Antibody edits against a bacterial RelE/ParE family toxin

The target was a bacterial type II toxin-antitoxin system toxin of the RelE/ParE family.

Target sequence: MHFKDSKAQLFWLSLGSKQGLYPGIARILMRKLRMLDAARQLYDLREPPGNKFKALHGDRRGQFSIRVNAQYRICFNWSEEGARNIEVLDYHH

Starting antibody Fv, with heavy (HC) and light (LC) chains each numbered sequentially: VH: EVQLVESGGGLVQPGGSLRLSCAASGFTFIDYEMHWVRQAPGKGLEWVAGISLVMGETYYADSVKGRFTISADTSKNTAYLQMNSLRAEDTAVYYCARGDYLSNGQLAYWGQGTLVTVSS VL: DIQMTQSPSSLSASVGDRVTITCRASQFVSNSKLAWYQQKPGKAPKLLIYGASNLESGVPSRFSGSGSGTDFTLTISSLQPEDFATYYCQQAYDNPFTFGQGTKVEIK

All structures and effects on binding described here were computed, not measured.

The first trial, HC Val54Leu, made predicted binding far weaker. Val54, in CDR-H2, had nestled against target Leu42, Tyr43, Phe53 and Phe64, and the variant could not be placed reliably. Leucine is also hydrophobic but reaches farther, so this patch may have room only for a compact side chain.

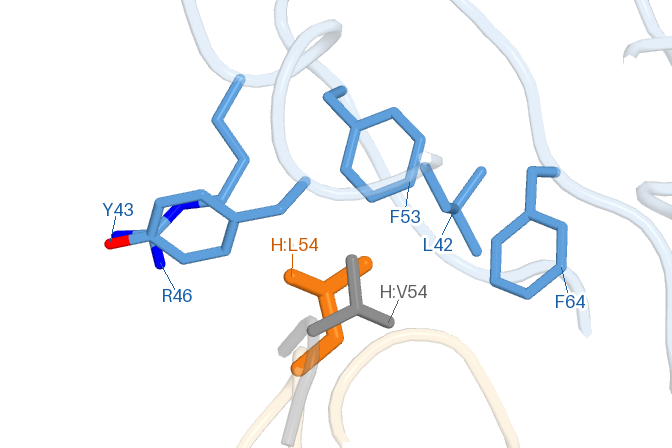
HC Val54Leu beside target Leu42, Tyr43, Phe53 and Phe64, with the old side chain gray, the new one orange and target residues blue. Only one of the repeated predictions is pictured each time, with dashes for its possible hydrogen bonds; the text counts only contacts that most of the models share.

HC Val54Glu + HC Asn104Asp was strongly disfavored by the calculation. No dependable binding mode emerged. Burying a carboxylate in Val54's hydrophobic patch would probably be costly, although the change at Asn104, which had only grazed target Arg61, Gly62 and Asn77, could also have contributed.

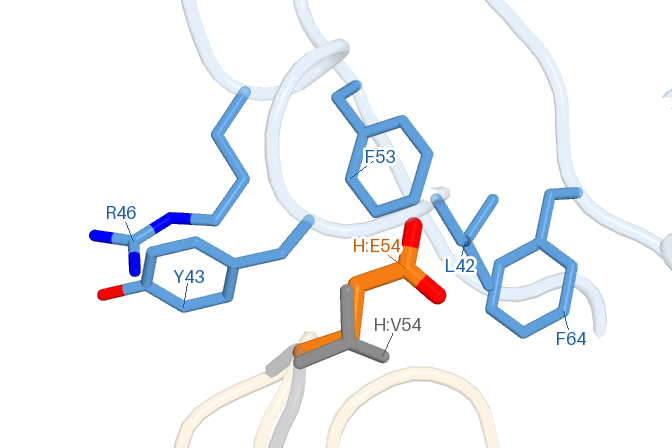
HC Val54Glu, overlaid on the earlier pose, near target Leu42, Tyr43, Phe53 and Phe64.

With HC Tyr32Lys, predicted affinity was essentially unchanged, and the starting design remained the current lead. Tyr32, in CDR-H1, had hydrogen-bonded to the side chain and backbone of target Glu80, whereas lysine merely brushed Trp78 and Glu80. HC Tyr101 shifted from target Gly62 and Phe64 toward Ser79 and Arg84, perhaps compensating.

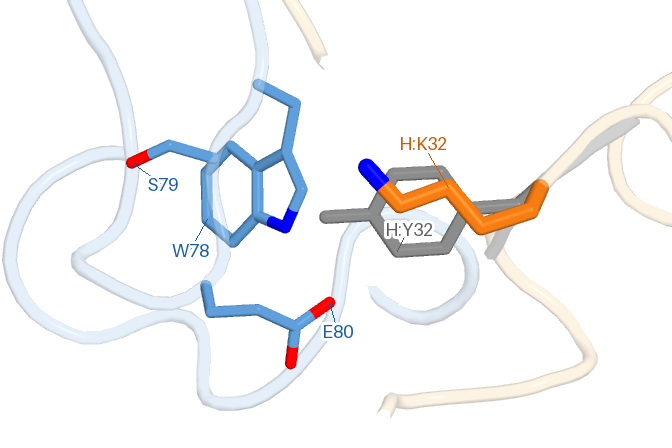
HC Tyr32Lys near target Trp78, Ser79 and Glu80.

LC Ser32Ala lowered predicted affinity sharply. This CDR-L1 serine had hydrogen-bonded to the backbone of target Asp59, and the variant's placement was uncertain. Alanine lacks only the hydroxyl, which suggests that this small polar group helped anchor the loop.

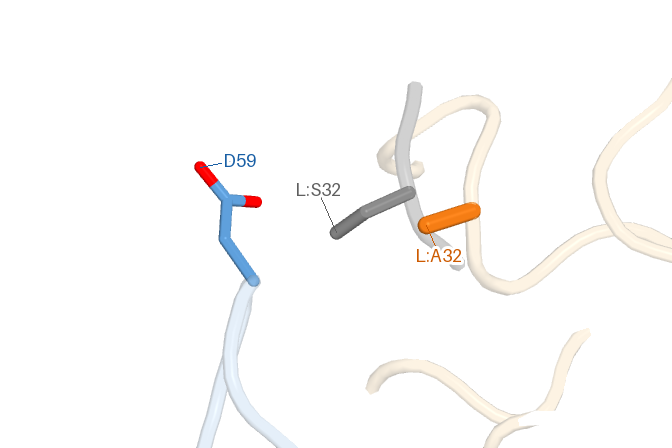
LC Ser32Ala near target Asp59.

HC Asp31Tyr + HC Tyr32Glu underperformed badly in silico. Asp31 had hydrogen-bonded to target Trp78 and the backbone of Leu42 and Tyr43, an arrangement a bulky tyrosine would struggle to copy. Glu32 also risked repelling target Glu80. Without a trustworthy model, neither explanation could be singled out.

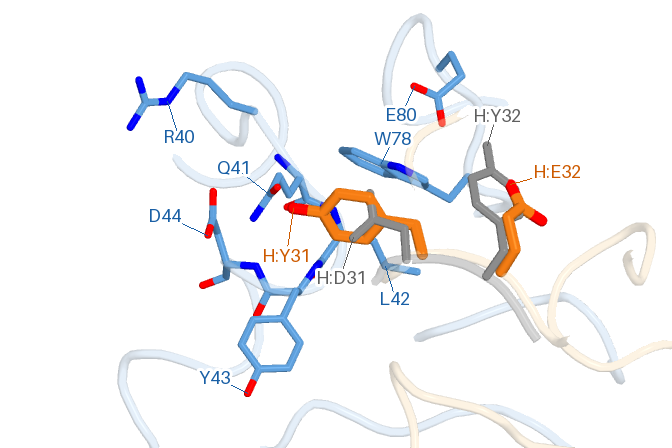
HC Asp31Tyr + HC Tyr32Glu, overlaid on the earlier pose, near target Leu42, Tyr43, Trp78 and Glu80.

HC Gly56Asp increased predicted affinity and became the current lead. The CDR-H2 glycine had made no lasting target contact, while aspartate formed a salt bridge with target Arg46. This charge pairing probably outweighed the loss of contact between LC Phe97 and target Arg61.

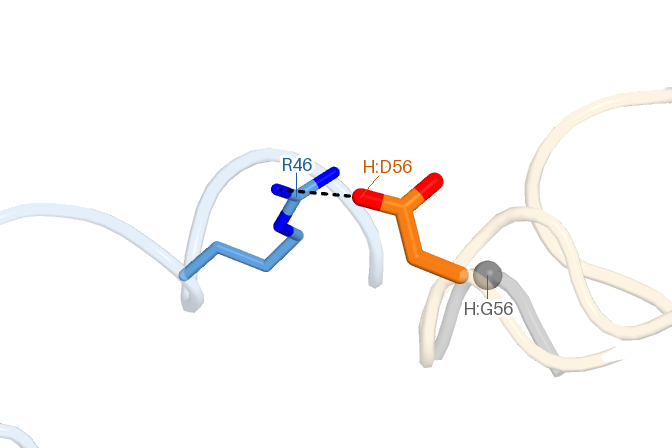
HC Gly56Asp near target Arg46.

HC Met34Ile left predicted binding about the same and was not kept at this stage. Neither side chain engaged the target consistently, as might be expected of a conservative swap away from the binding surface.

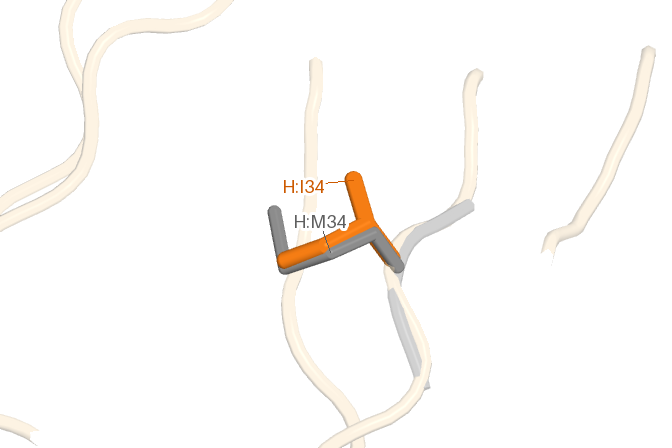
HC Met34Ile, with no target residue close enough to draw.

Predicted binding was much weaker with HC Glu33Phe + HC Leu53Ile + HC Tyr101Gln + LC Ser30Arg. Glu33 had formed a salt bridge with target Arg61, Tyr101 in CDR-H3 had lain against Leu42, Gly62, Phe64 and Trp78, and Ser30 had hydrogen-bonded to Asp59. Leu53 had been peripheral. Losing the charge pair or the aromatic ring could have hurt, but the new complex was too uncertain to tell.

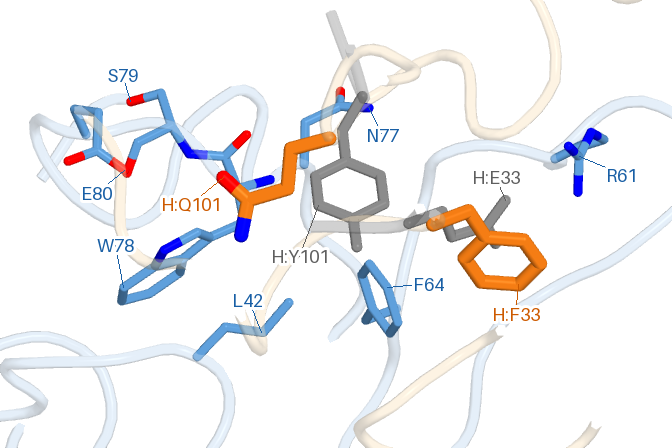
HC Tyr101Gln + HC Glu33Phe, overlaid on the earlier pose, near target Leu42, Arg61, Phe64 and Trp78.

The calculation heavily disfavored HC Glu33Leu + HC Asp56His + HC Gly105Thr + LC Ser32Tyr. The first two edits removed the acidic partners of target Arg61 and Arg46. The others added bulk where small residues had skimmed the target, Gly105 at Arg61 and Gly62, and Ser32 at Gly58 and Asp59. No reliable structure resulted, and the causes could not be separated.

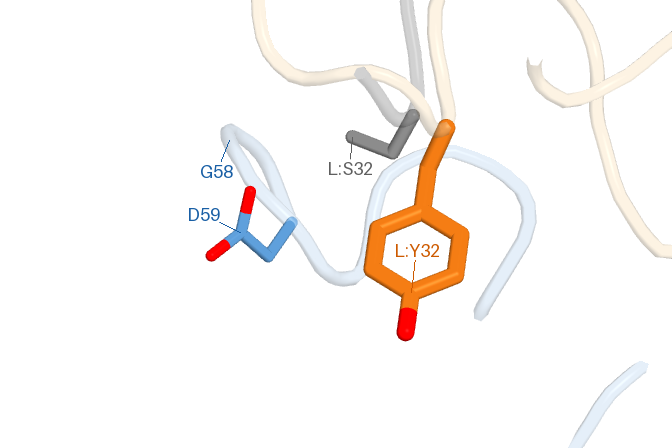
LC Ser32Tyr, overlaid on the earlier pose, near target Gly58 and Asp59.

For HC Gly105Arg + LC Ser30Gln, predicted affinity was far lower. An arginine at this CDR-H3 position might crowd and repel target Arg61, while glutamine might be too long to preserve serine's hydrogen bond to target Asp59. Both ideas remained tentative because the variant's orientation was unresolved.

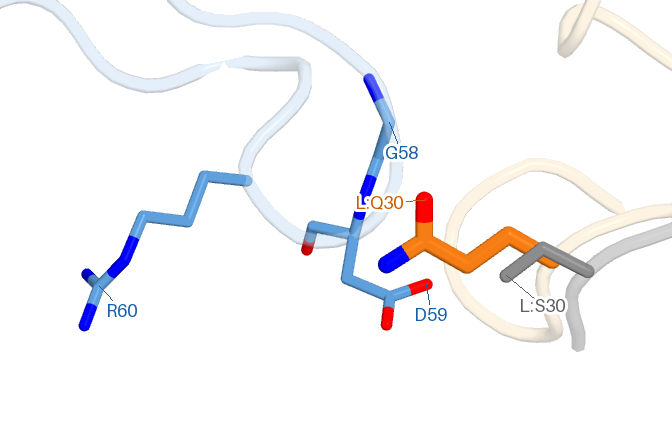
LC Ser30Gln, overlaid on the earlier pose, near target Gly58, Asp59 and Arg60.

HC Leu53Pro + LC Lys33Gln outperformed the current lead in silico and replaced it. Lys33, in CDR-L1, had hydrogen-bonded to the backbone of target Gly58 but held a positive charge near Arg61. Neutral glutamine rested against Arg61 and bonded to its backbone, plausibly relieving repulsion.

Pro53 hardly met the target but may have shaped CDR-H2, since neighboring Val54 gained a backbone hydrogen bond to target Arg46. HC Gly105 gained one to Arg61, while the bonds from HC Asp31 to Trp78 and LC Ser30 to Asp59 lapsed. Neither edit could be credited alone.

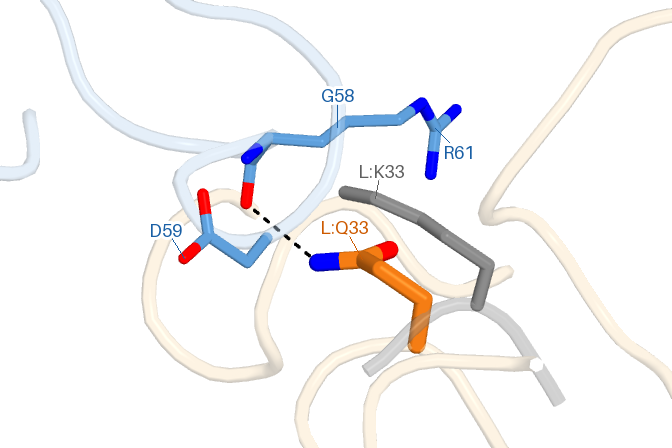
LC Lys33Gln near target Gly58, Asp59 and Arg61.

Predicted affinity decreased steeply with HC Tyr32Trp + HC Glu33Leu + HC Leu102Asp + LC Phe97Trp. The set removed Tyr32's hydroxyl near target Glu80 and Glu33's salt bridge to Arg61, put a charge where Leu102 had leaned on Asn77, Ser79 and Arg84, and enlarged the ring beside Arg61. As with the earlier Glu33 replacements, no convincing complex emerged, though that edit was never tested alone.

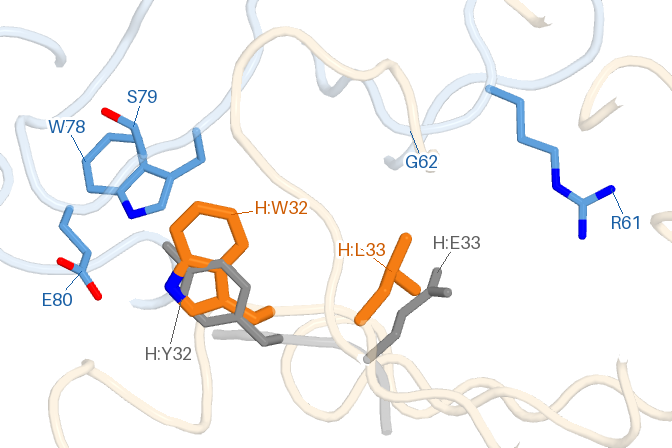
HC Tyr32Trp + HC Glu33Leu near target Arg61, Trp78 and Glu80.

HC Ile30Val + HC Tyr101Phe gave weaker predicted binding. Val30 still touched target Tyr43, and Phe101 kept tyrosine's contacts with Leu42, Gly62, Phe64 and Trp78, along with its backbone hydrogen bond to Asn77. The contacts did not explain the decline.

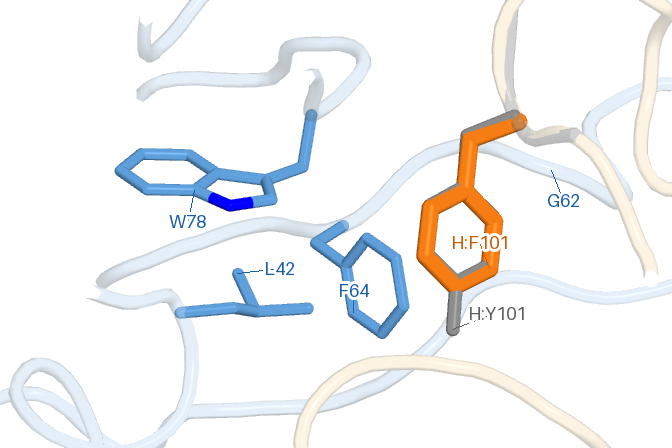
HC Tyr101Phe near target Leu42, Gly62, Phe64 and Trp78.

HC Tyr101Val + LC Ser32Lys fell far below the current lead in predicted affinity. Valine kept the backbone bond to target Asn77 and touched Trp78 and Ser79, but no longer reached Leu42, Gly62 or Phe64. Lys32 touched Asp59 without serine's hydrogen bond and sat near the like charge of target Lys4. Either change could have been costly.

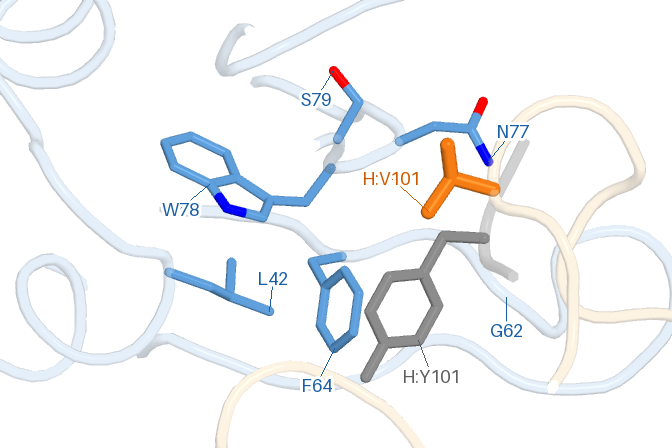
HC Tyr101Val near target Leu42, Phe64, Asn77 and Trp78.

HC Met34Ile + HC Gly105Asn + LC Ala92Ser + LC Phe97Leu was favored by the calculation and became the current lead. Asn105 retained the backbone hydrogen bond to target Arg61 and added close contact with it. In CDR-L3, Ser92 also settled against Arg61, Leu97 drew back, and Tyr93 gained contact with target Asp59. Ile34 stayed clear of the target and had been neutral alone, so the gain probably came from refitting the surroundings of Arg61.

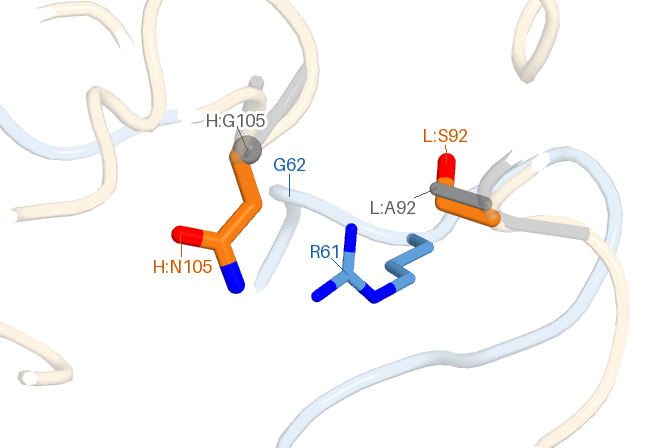
HC Gly105Asn + LC Ala92Ser near target Arg61 and Gly62.

LC Gln33Tyr made predicted binding much weaker. Tyrosine hydrogen-bonded to the backbone of target Gly58, Asp59 and Arg61, where glutamine had engaged only Arg61. However, HC Glu33 lost its salt bridge to Arg61, and HC Asn105 lost its hold there too. The large ring apparently gained its own contacts at the expense of more valuable ones.

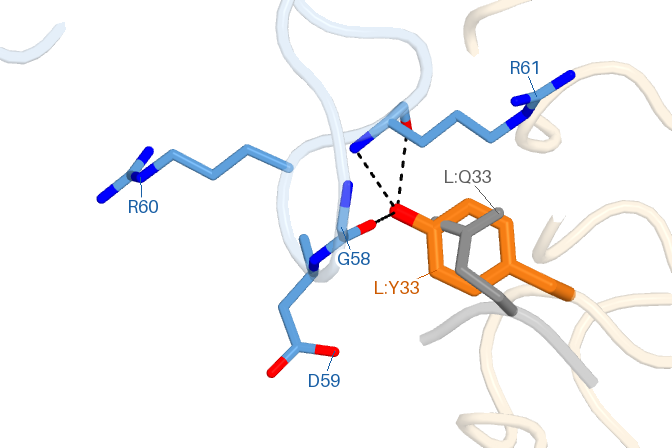
LC Gln33Tyr near target Gly58, Asp59, Arg60 and Arg61.

The best design overall carried HC Met34Ile + HC Leu53Pro + HC Gly56Asp + HC Gly105Asn + LC Lys33Gln + LC Ala92Ser + LC Phe97Leu. Its predicted binding was far stronger than that of the starting design, and its interface was modelled with confidence.

Its sequence was: VH: EVQLVESGGGLVQPGGSLRLSCAASGFTFIDYEIHWVRQAPGKGLEWVAGISPVMDETYYADSVKGRFTISADTSKNTAYLQMNSLRAEDTAVYYCARGDYLSNNQLAYWGQGTLVTVSS VL: DIQMTQSPSSLSASVGDRVTITCRASQFVSNSQLAWYQQKPGKAPKLLIYGASNLESGVPSRFSGSGSGTDFTLTISSLQPEDFATYYCQQSYDNPLTFGQGTKVEIK

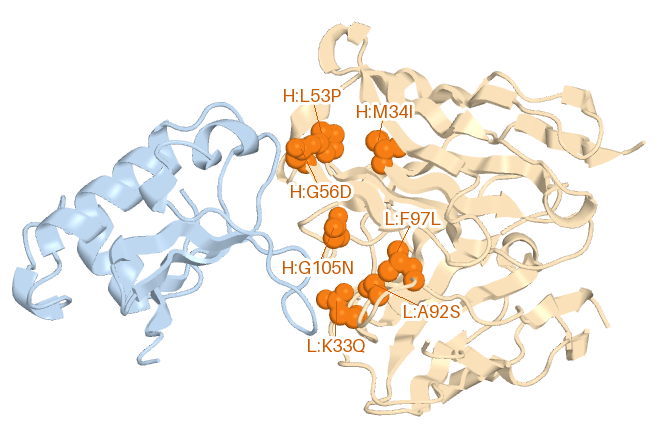
The whole final complex, with the target pale blue, the binder pale orange and side chains that differ from the start as orange spheres.

Taken together, the predictions favored a compact hydrophobic valine at HC 54 against target Leu42, Tyr43 and Phe53, and tyrosine at HC 101 against Leu42, Phe64 and Trp78. Around target Arg61, they favored acidic HC Glu33 with modest, neutral polar neighbors at HC 105, LC 33 and LC 92. Small LC Ser32 suited the backbone of target Asp59, and HC Asp31 that of Leu42 and Tyr43, although Asp31 was never changed alone. Aspartate at HC 56 helped near target Arg46, but its salt bridge was not evident in the final model. HC 32 tolerated lysine, and HC 34 isoleucine.

The predictions argued against lengthening or charging HC 54, removing the LC Ser32 hydroxyl and, less certainly, replacing HC Tyr101. They also discouraged bulk or positive charge beside target Arg61, especially changes that broke its salt bridge with HC Glu33.